# Editing a minibinder against a Pseudovibrio acetyltransferase

The target is a GCN5-related N-acetyltransferase from Pseudovibrio.

Target sequence: MFPELKTDRLTLRQFKHTDLEPLCTHINNFAVVKTLAMVPYPYTKADGKWWINFCRTTPLSEKIAWVVEGPAGFSGAITLMKLQSGKPILGYWLAEHLWGKGYMREAAEAVTAYGFETLKLPTIYTSALEENPTSLRVLNKLGFREVGRGFSTPRSREGETLPNVSLSLTKEQWAERLTIA

Starting binder: SMSREEMIEEILELQKKYDVDASVVDGFATGSGPKSDSAGATEEQSRKKLEKFSDEQLRNALKYLRYYVAALEKQ

In silico complex, binder last:
């Protein structure tokens, strides 16, 4: 059964085949995709169909991909992937017109809580480009700490090698942030 | 563990049985979604492309293709 999550303003739900049109509309935006490792630009309906099917057919024990659904509908996605690898990875994106409203932090707080409390993960990993200070601020507020530096070439930026920050959040660090508030 | 040849043969068998386009399988191997240059490939063209994948790419392609076809069977 898919682990739907609810927050104050958001529902985090399974991808539906009917999400194809809003997915393609919102993600086919270079400002959004230029910092995403695996997302092509331009983003086609074939890309969207493949991704929705991939998310719906991969066992939840390996990957959980949530649609972030806000007050106006489809707003973005947040994913825990490689759940059986010992180094599960958090990834996310939000439609550009919804930036600056705290939605991504709100969604990521729910997903990290689910990962630590329900999935019993010891640590969650992620990365962000150095040029993406907004994402780095969200991750810092969630308690993620830098664990390495390297380089990444986003799929939408073929031929570019960009500085990248690797971060992690342990269950202990996450629990400490809850008690400090 | 499966040899490369065993993985390639199973991928091709599943593609044929369930009518799965090579572009979908290429997406599973790379994790980056389908590529149009693989769309509509013949079995021989698909085999040649699979032979160029790394071992990890073949394992990913087979694993996710197995999940994909299992989901089709439940429909």

All structures and effects on binding described here are computed, and none has been tested experimentally.

## Y67W

Binder Tyr67, in helix 4, rests against target Pro59 and Glu62 and hydrogen-bonds to the latter. Once Y67W is introduced, predicted binding becomes far weaker. The mutant has no reliable docked arrangement. Tryptophan is bulkier and lacks the hydroxyl, so both fit and hydrogen bonding may suffer.

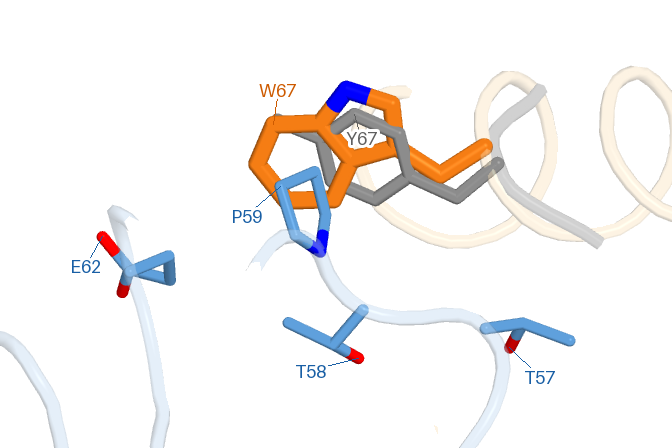
Y67W beside target Pro59 and Glu62, with the old side chain gray, the new one orange and target residues blue. Throughout, dashed lines are the polar contacts of just the one model drawn; the description keeps to bonds found in a majority of the models.

## Y64M

Binder Tyr64, also in helix 4, lies against target Phe54. With Y64M, computed affinity falls sharply. No dependable complex emerges, suggesting that flexible methionine is a poor substitute for a flat ring against Phe54.

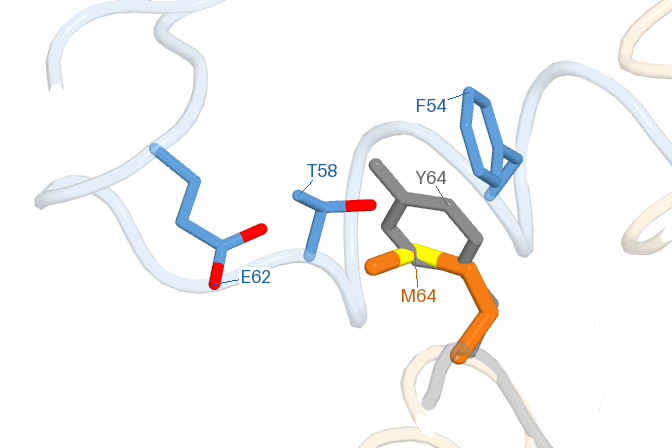
Y64M near target Phe54, Thr58 and Glu62.

## K63E+Y64E+Y68G

Binder Lys63 forms a salt bridge with target Glu62, while Tyr64 and Tyr68 contact target Phe54 and Asn53, respectively. These edits render the modeled binder much less sticky. Its placement is uncertain; two new acids near Glu62 and two lost rings could all contribute.

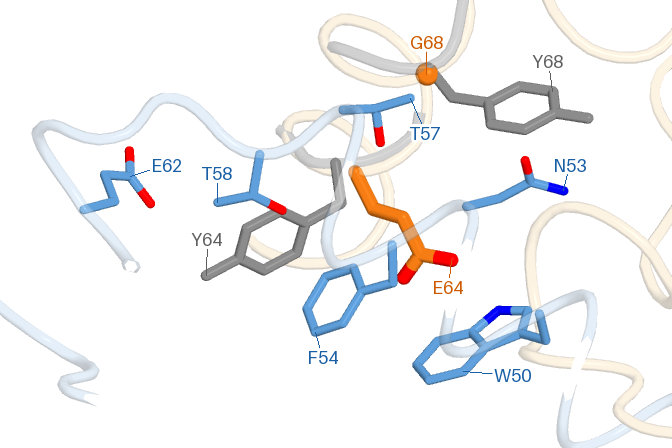
Y64E and Y68G, overlaid on the earlier pose, near target Asn53, Phe54 and Glu62.

## F28L+K63H+Y67S

Binder Phe28, in helix 2, touches target Trp50 and Phe54, while Lys63 and Tyr67 both engage target Glu62. The three edits greatly loosen the predicted grip. No convincing pose remains. Lost ring surface and lost polar bonds are both plausible causes.

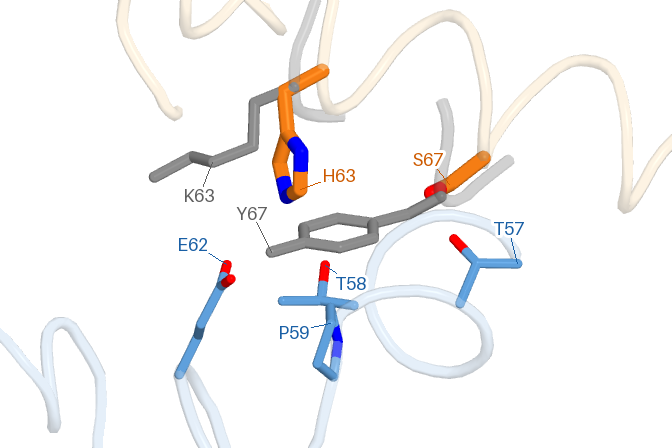
Y67S and K63H near target Pro59 and Glu62.

## F28V

Here only binder Phe28, the partner of target Trp50 and Phe54, changes. F28V makes predicted binding much weaker. The mutant does not dock reliably, probably because valine is too short to cover both rings.

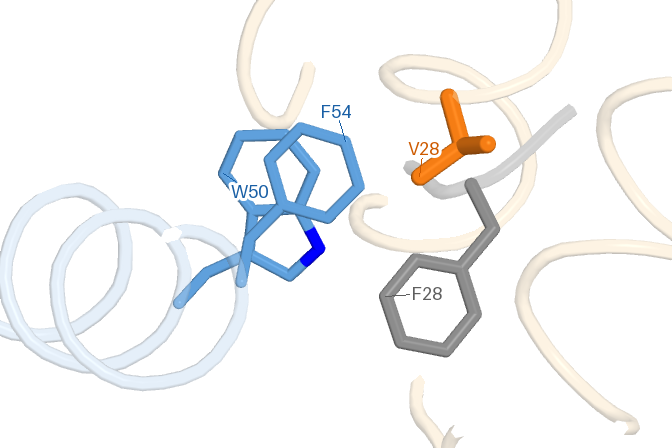
F28V beside target Trp50 and Phe54.

## Y64S+Y67H+Y68L

These edits replace the binder tyrosines facing target Phe54, Pro59, Glu62 and Asn53. The result is expected to bind far more loosely than the running best. Its position is unresolved, consistent with helix 4 needing broad rings, though no single edit can be blamed.

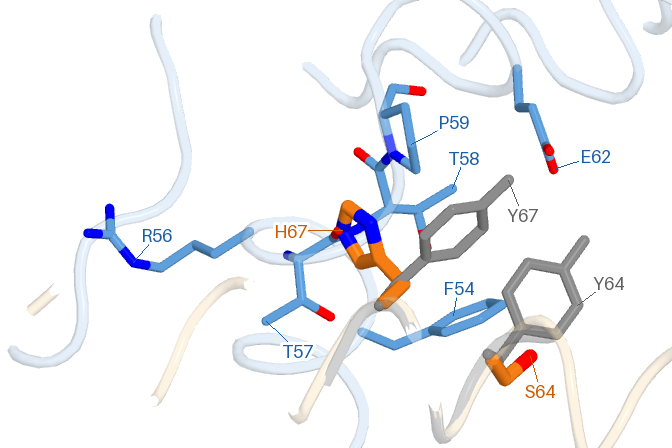
Y67H and Y64S, overlaid on the earlier pose, near target Phe54, Pro59 and Glu62.

## D21E+V24E+G31L

Binder Val24, in helix 2, lies against target Trp50 and shares a backbone hydrogen bond with it. In the binder's loops, Gly31 grazes target Met38 and Trp50, and Asp21 has no lasting contact. With all three edited, predicted binding becomes far weaker. No trustworthy pose results. Placing a charge against Trp50 may be costly, but that edit is not isolated.

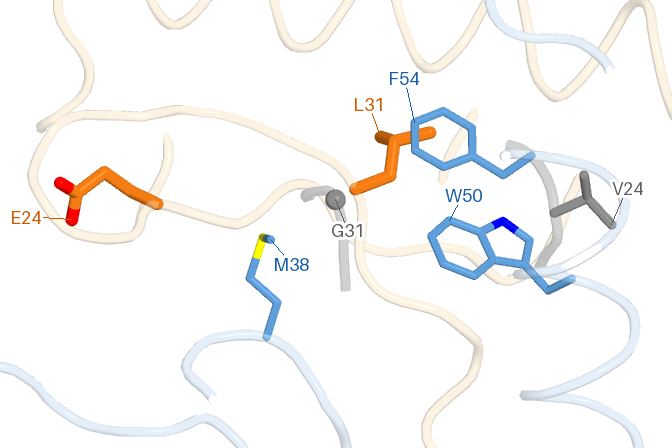
G31L and V24E near target Met38, Trp50 and Phe54.

## S32Y

Binder loop residue Ser32 touches target Arg155 and makes a backbone hydrogen bond to it. Under S32Y, computed affinity holds roughly steady, and the edit is not kept. Tyrosine preserves both interactions and also reaches target Met38, apparently without net benefit.

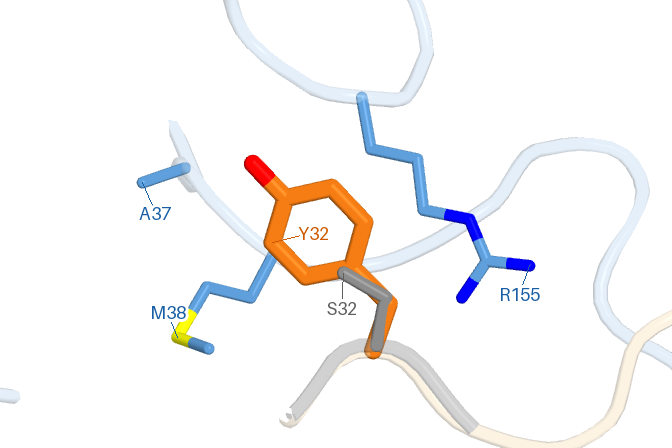
S32Y near target Met38 and Arg155.

## V24A+Y67H

Binder Val24 meets target Trp50, and Tyr67 meets target Pro59 and Glu62. These edits render the binder far less sticky in the prediction. It finds no dependable position, perhaps because smaller side chains thin the contact in two places at once.

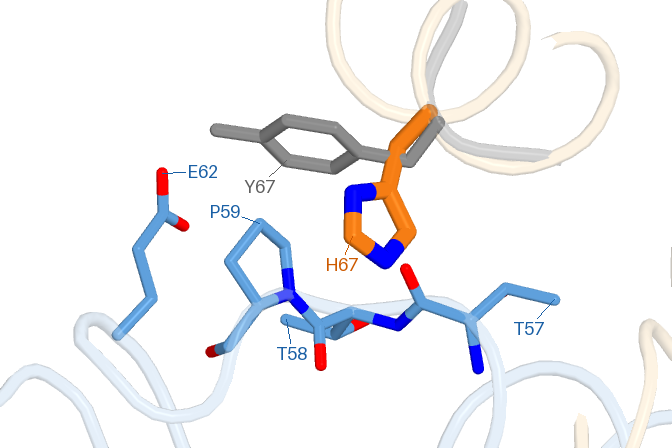
Y67H, overlaid on the earlier pose, near target Pro59 and Glu62.

## F28Y

Binder Phe28, against target Trp50 and Phe54, gains a hydroxyl. The predicted grip is thereby tightened, and this mutant becomes the running best. Tyr28 keeps the same partners, so the contacts do not explain the gain. Together with F28V, the result suggests a preference for an aromatic ring here.

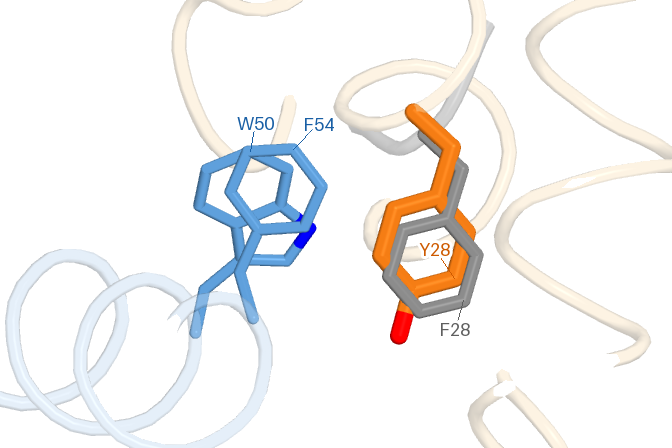
F28Y beside target Trp50 and Phe54.

## K35E+Y67R

Binder loop residue Lys35 sits near the similarly charged target Arg155, and Tyr67 contacts target Pro59 and Glu62. The two edits make predicted binding far weaker. Although both new charges look complementary, no credible complex forms. Losing Tyr67 is the likelier cause, since every mutant replacing it fares badly.

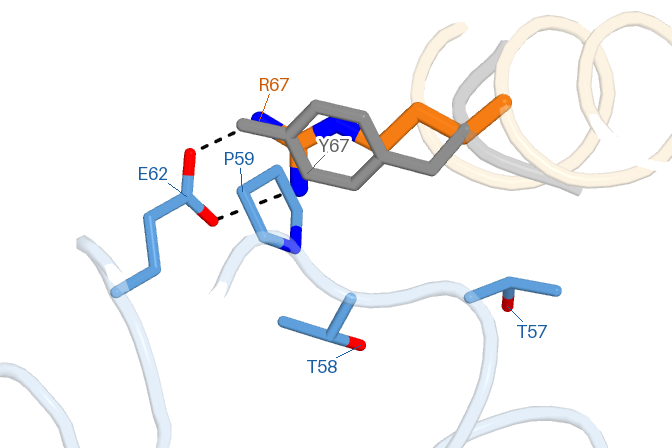
Y67R near target Pro59 and Glu62.

## G33M+P34V

In the binder's loop, Gly33 brushes target Trp50 and Arg155. Pro34 rests on target Asp47 and Trp50, with a backbone hydrogen bond to Arg155. The mutant is expected to bind more loosely than the running best. Met33 settles against Trp50, but Val34 only grazes Asp47, and binder Ser32 stops packing against Arg155. The loop's shape may depend on glycine's freedom, proline's rigidity or both.

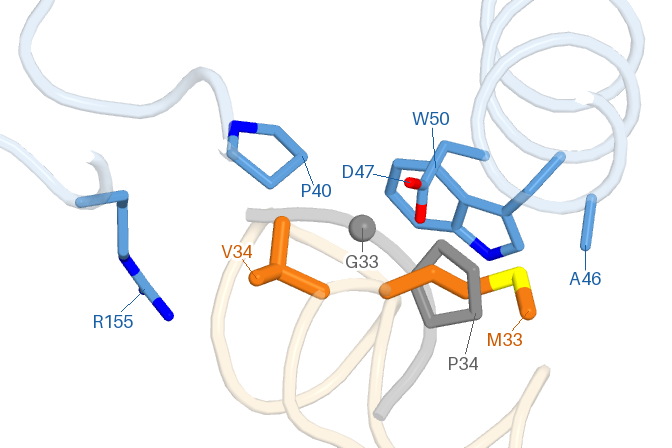
G33M and P34V near target Asp47, Trp50 and Arg155.

## G31L+A41L

Binder Gly31 only skims target Met38 and Trp50, and loop residue Ala41 has no stable contact. Once both become leucine, predicted binding is tighter, and both edits are carried forward. Leu31 reaches target Phe54, while Leu41 stays unengaged and binder Ser32 loses its packing against Arg155. Extra nonpolar cover on Phe54 is a plausible reason, though neither edit is tested alone. If so, the other edits probably masked that benefit in D21E+V24E+G31L.

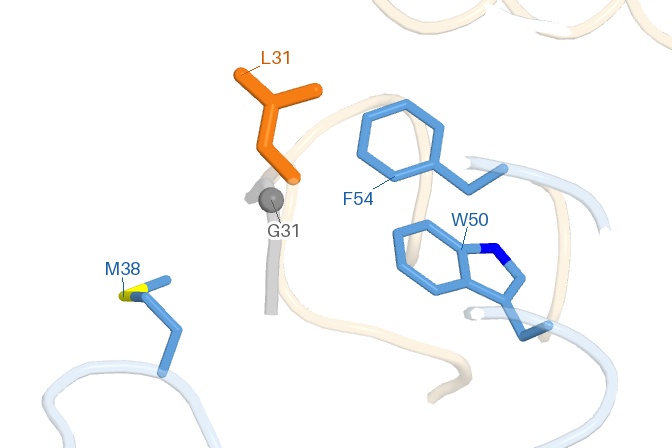
G31L near target Met38, Trp50 and Phe54.

## S32Y+S36P+A39V

Binder Ser32 retains its backbone hydrogen bond to target Arg155, while loop residues Ser36 and Ala39 make no persistent contact. With these edits, computed affinity falls, and the running best stands. Tyr32 keeps the bond and lies against Met38 and Arg155, but binder Pro34 loses contact with target Ala46. Pro36 and Val39 remain unengaged, so a shift in loop shape may be responsible.

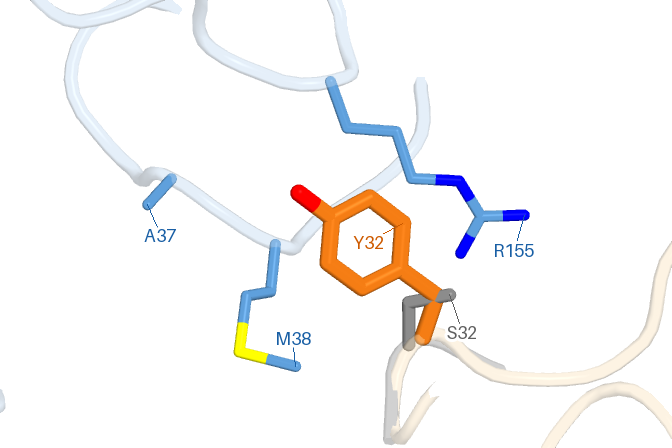
S32Y near target Met38 and Arg155.

## V24F

Binder Val24 still contacts and hydrogen-bonds to target Trp50. V24F renders the modeled binder about as sticky as before and is not adopted. Phe24 keeps both interactions without gaining a partner, suggesting that extra bulk is tolerated but adds little.

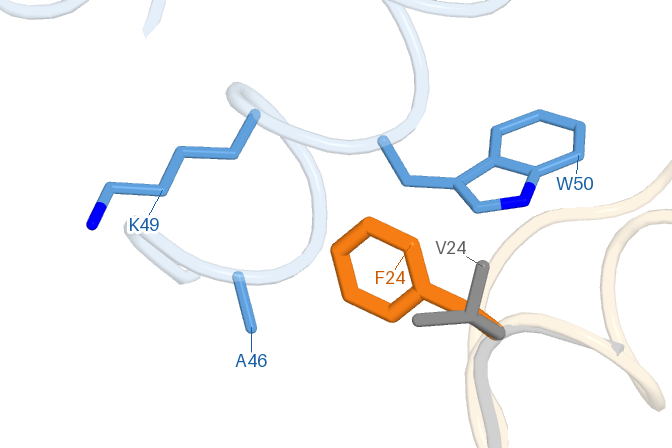
V24F near target Ala46, Lys49 and Trp50.

## S32Y+K35N+S36P

Binder Ser32 hydrogen-bonds to target Arg155, Lys35 holds a positive charge near that arginine, and Ser36 has no regular partner. These edits tighten the predicted grip and are all kept. Tyr32 again contacts Met38 and Arg155 and preserves the backbone bond, while Asn35 and Pro36 make no lasting contact. This mutant differs from S32Y+S36P+A39V only at positions 35 and 39, so relief of charge repulsion, retention of Ala39 or both may explain the contrast.

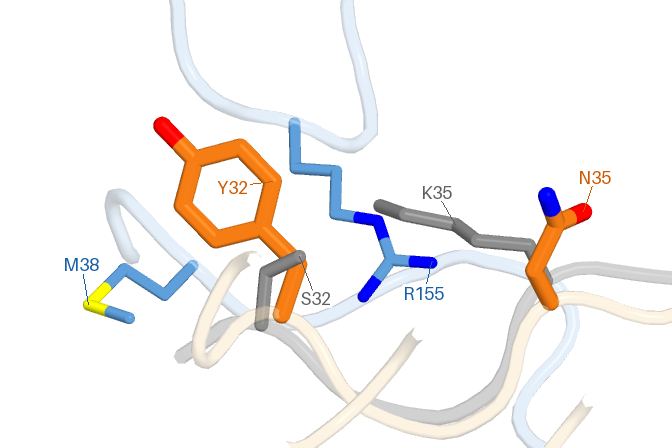
S32Y and K35N near target Met38 and Arg155.

## The resulting design

The best design carries F28Y+G31L+S32Y+K35N+S36P+A41L. It is predicted to bind far better than the starting binder, with a confidently modeled interface.

Final binder: SMSREEMIEEILELQKKYDVDASVVDGYATLYGPNPDSAGLTEEQSRKKLEKFSDEQLRNALKYLRYYVAALEKQ

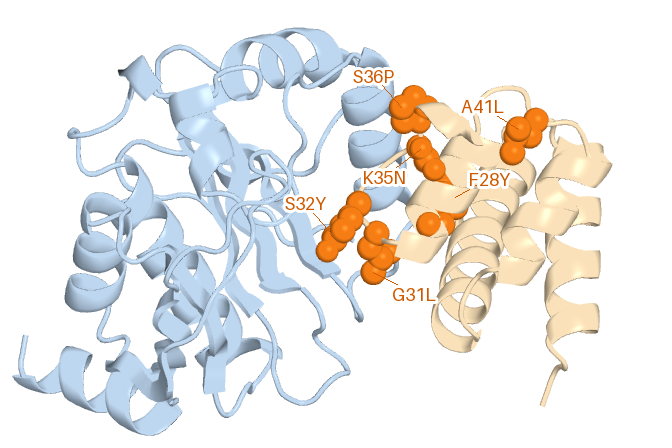
The whole final complex, with the target pale blue, the binder pale orange and side chains that differ from the start as orange spheres.

## What this target wants from a binder

The predictions favor nonpolar and aromatic cover over target Trp50 and Phe54. On the binder, that means a ring at position 28, preferably tyrosine, valine or phenylalanine at 24, and probably leucine at 31.

On binder helix 4, they favor keeping Tyr64 against target Phe54 and Tyr67 against Pro59, both of which hydrogen-bond to Glu62 in the final model. Binder Lys63 pairs with Glu62, Tyr68 meets Asn53 and Ala71 meets Thr57, although their individual importance is untested.

In the binder's loop, the favored arrangement keeps Gly33 and Pro34, with the proline against target Ala46, Asp47 and Trp50. Tyr32 covers target Met38 and Arg155 but appears only in combination as part of an improvement, alongside Pro36 and a neutral residue at 35.

The predictions argue against shrinking the ring at binder position 28, replacing Tyr64 or Tyr67, and, less certainly, placing acids against the target's aromatic patch or positive charge beside its Arg155.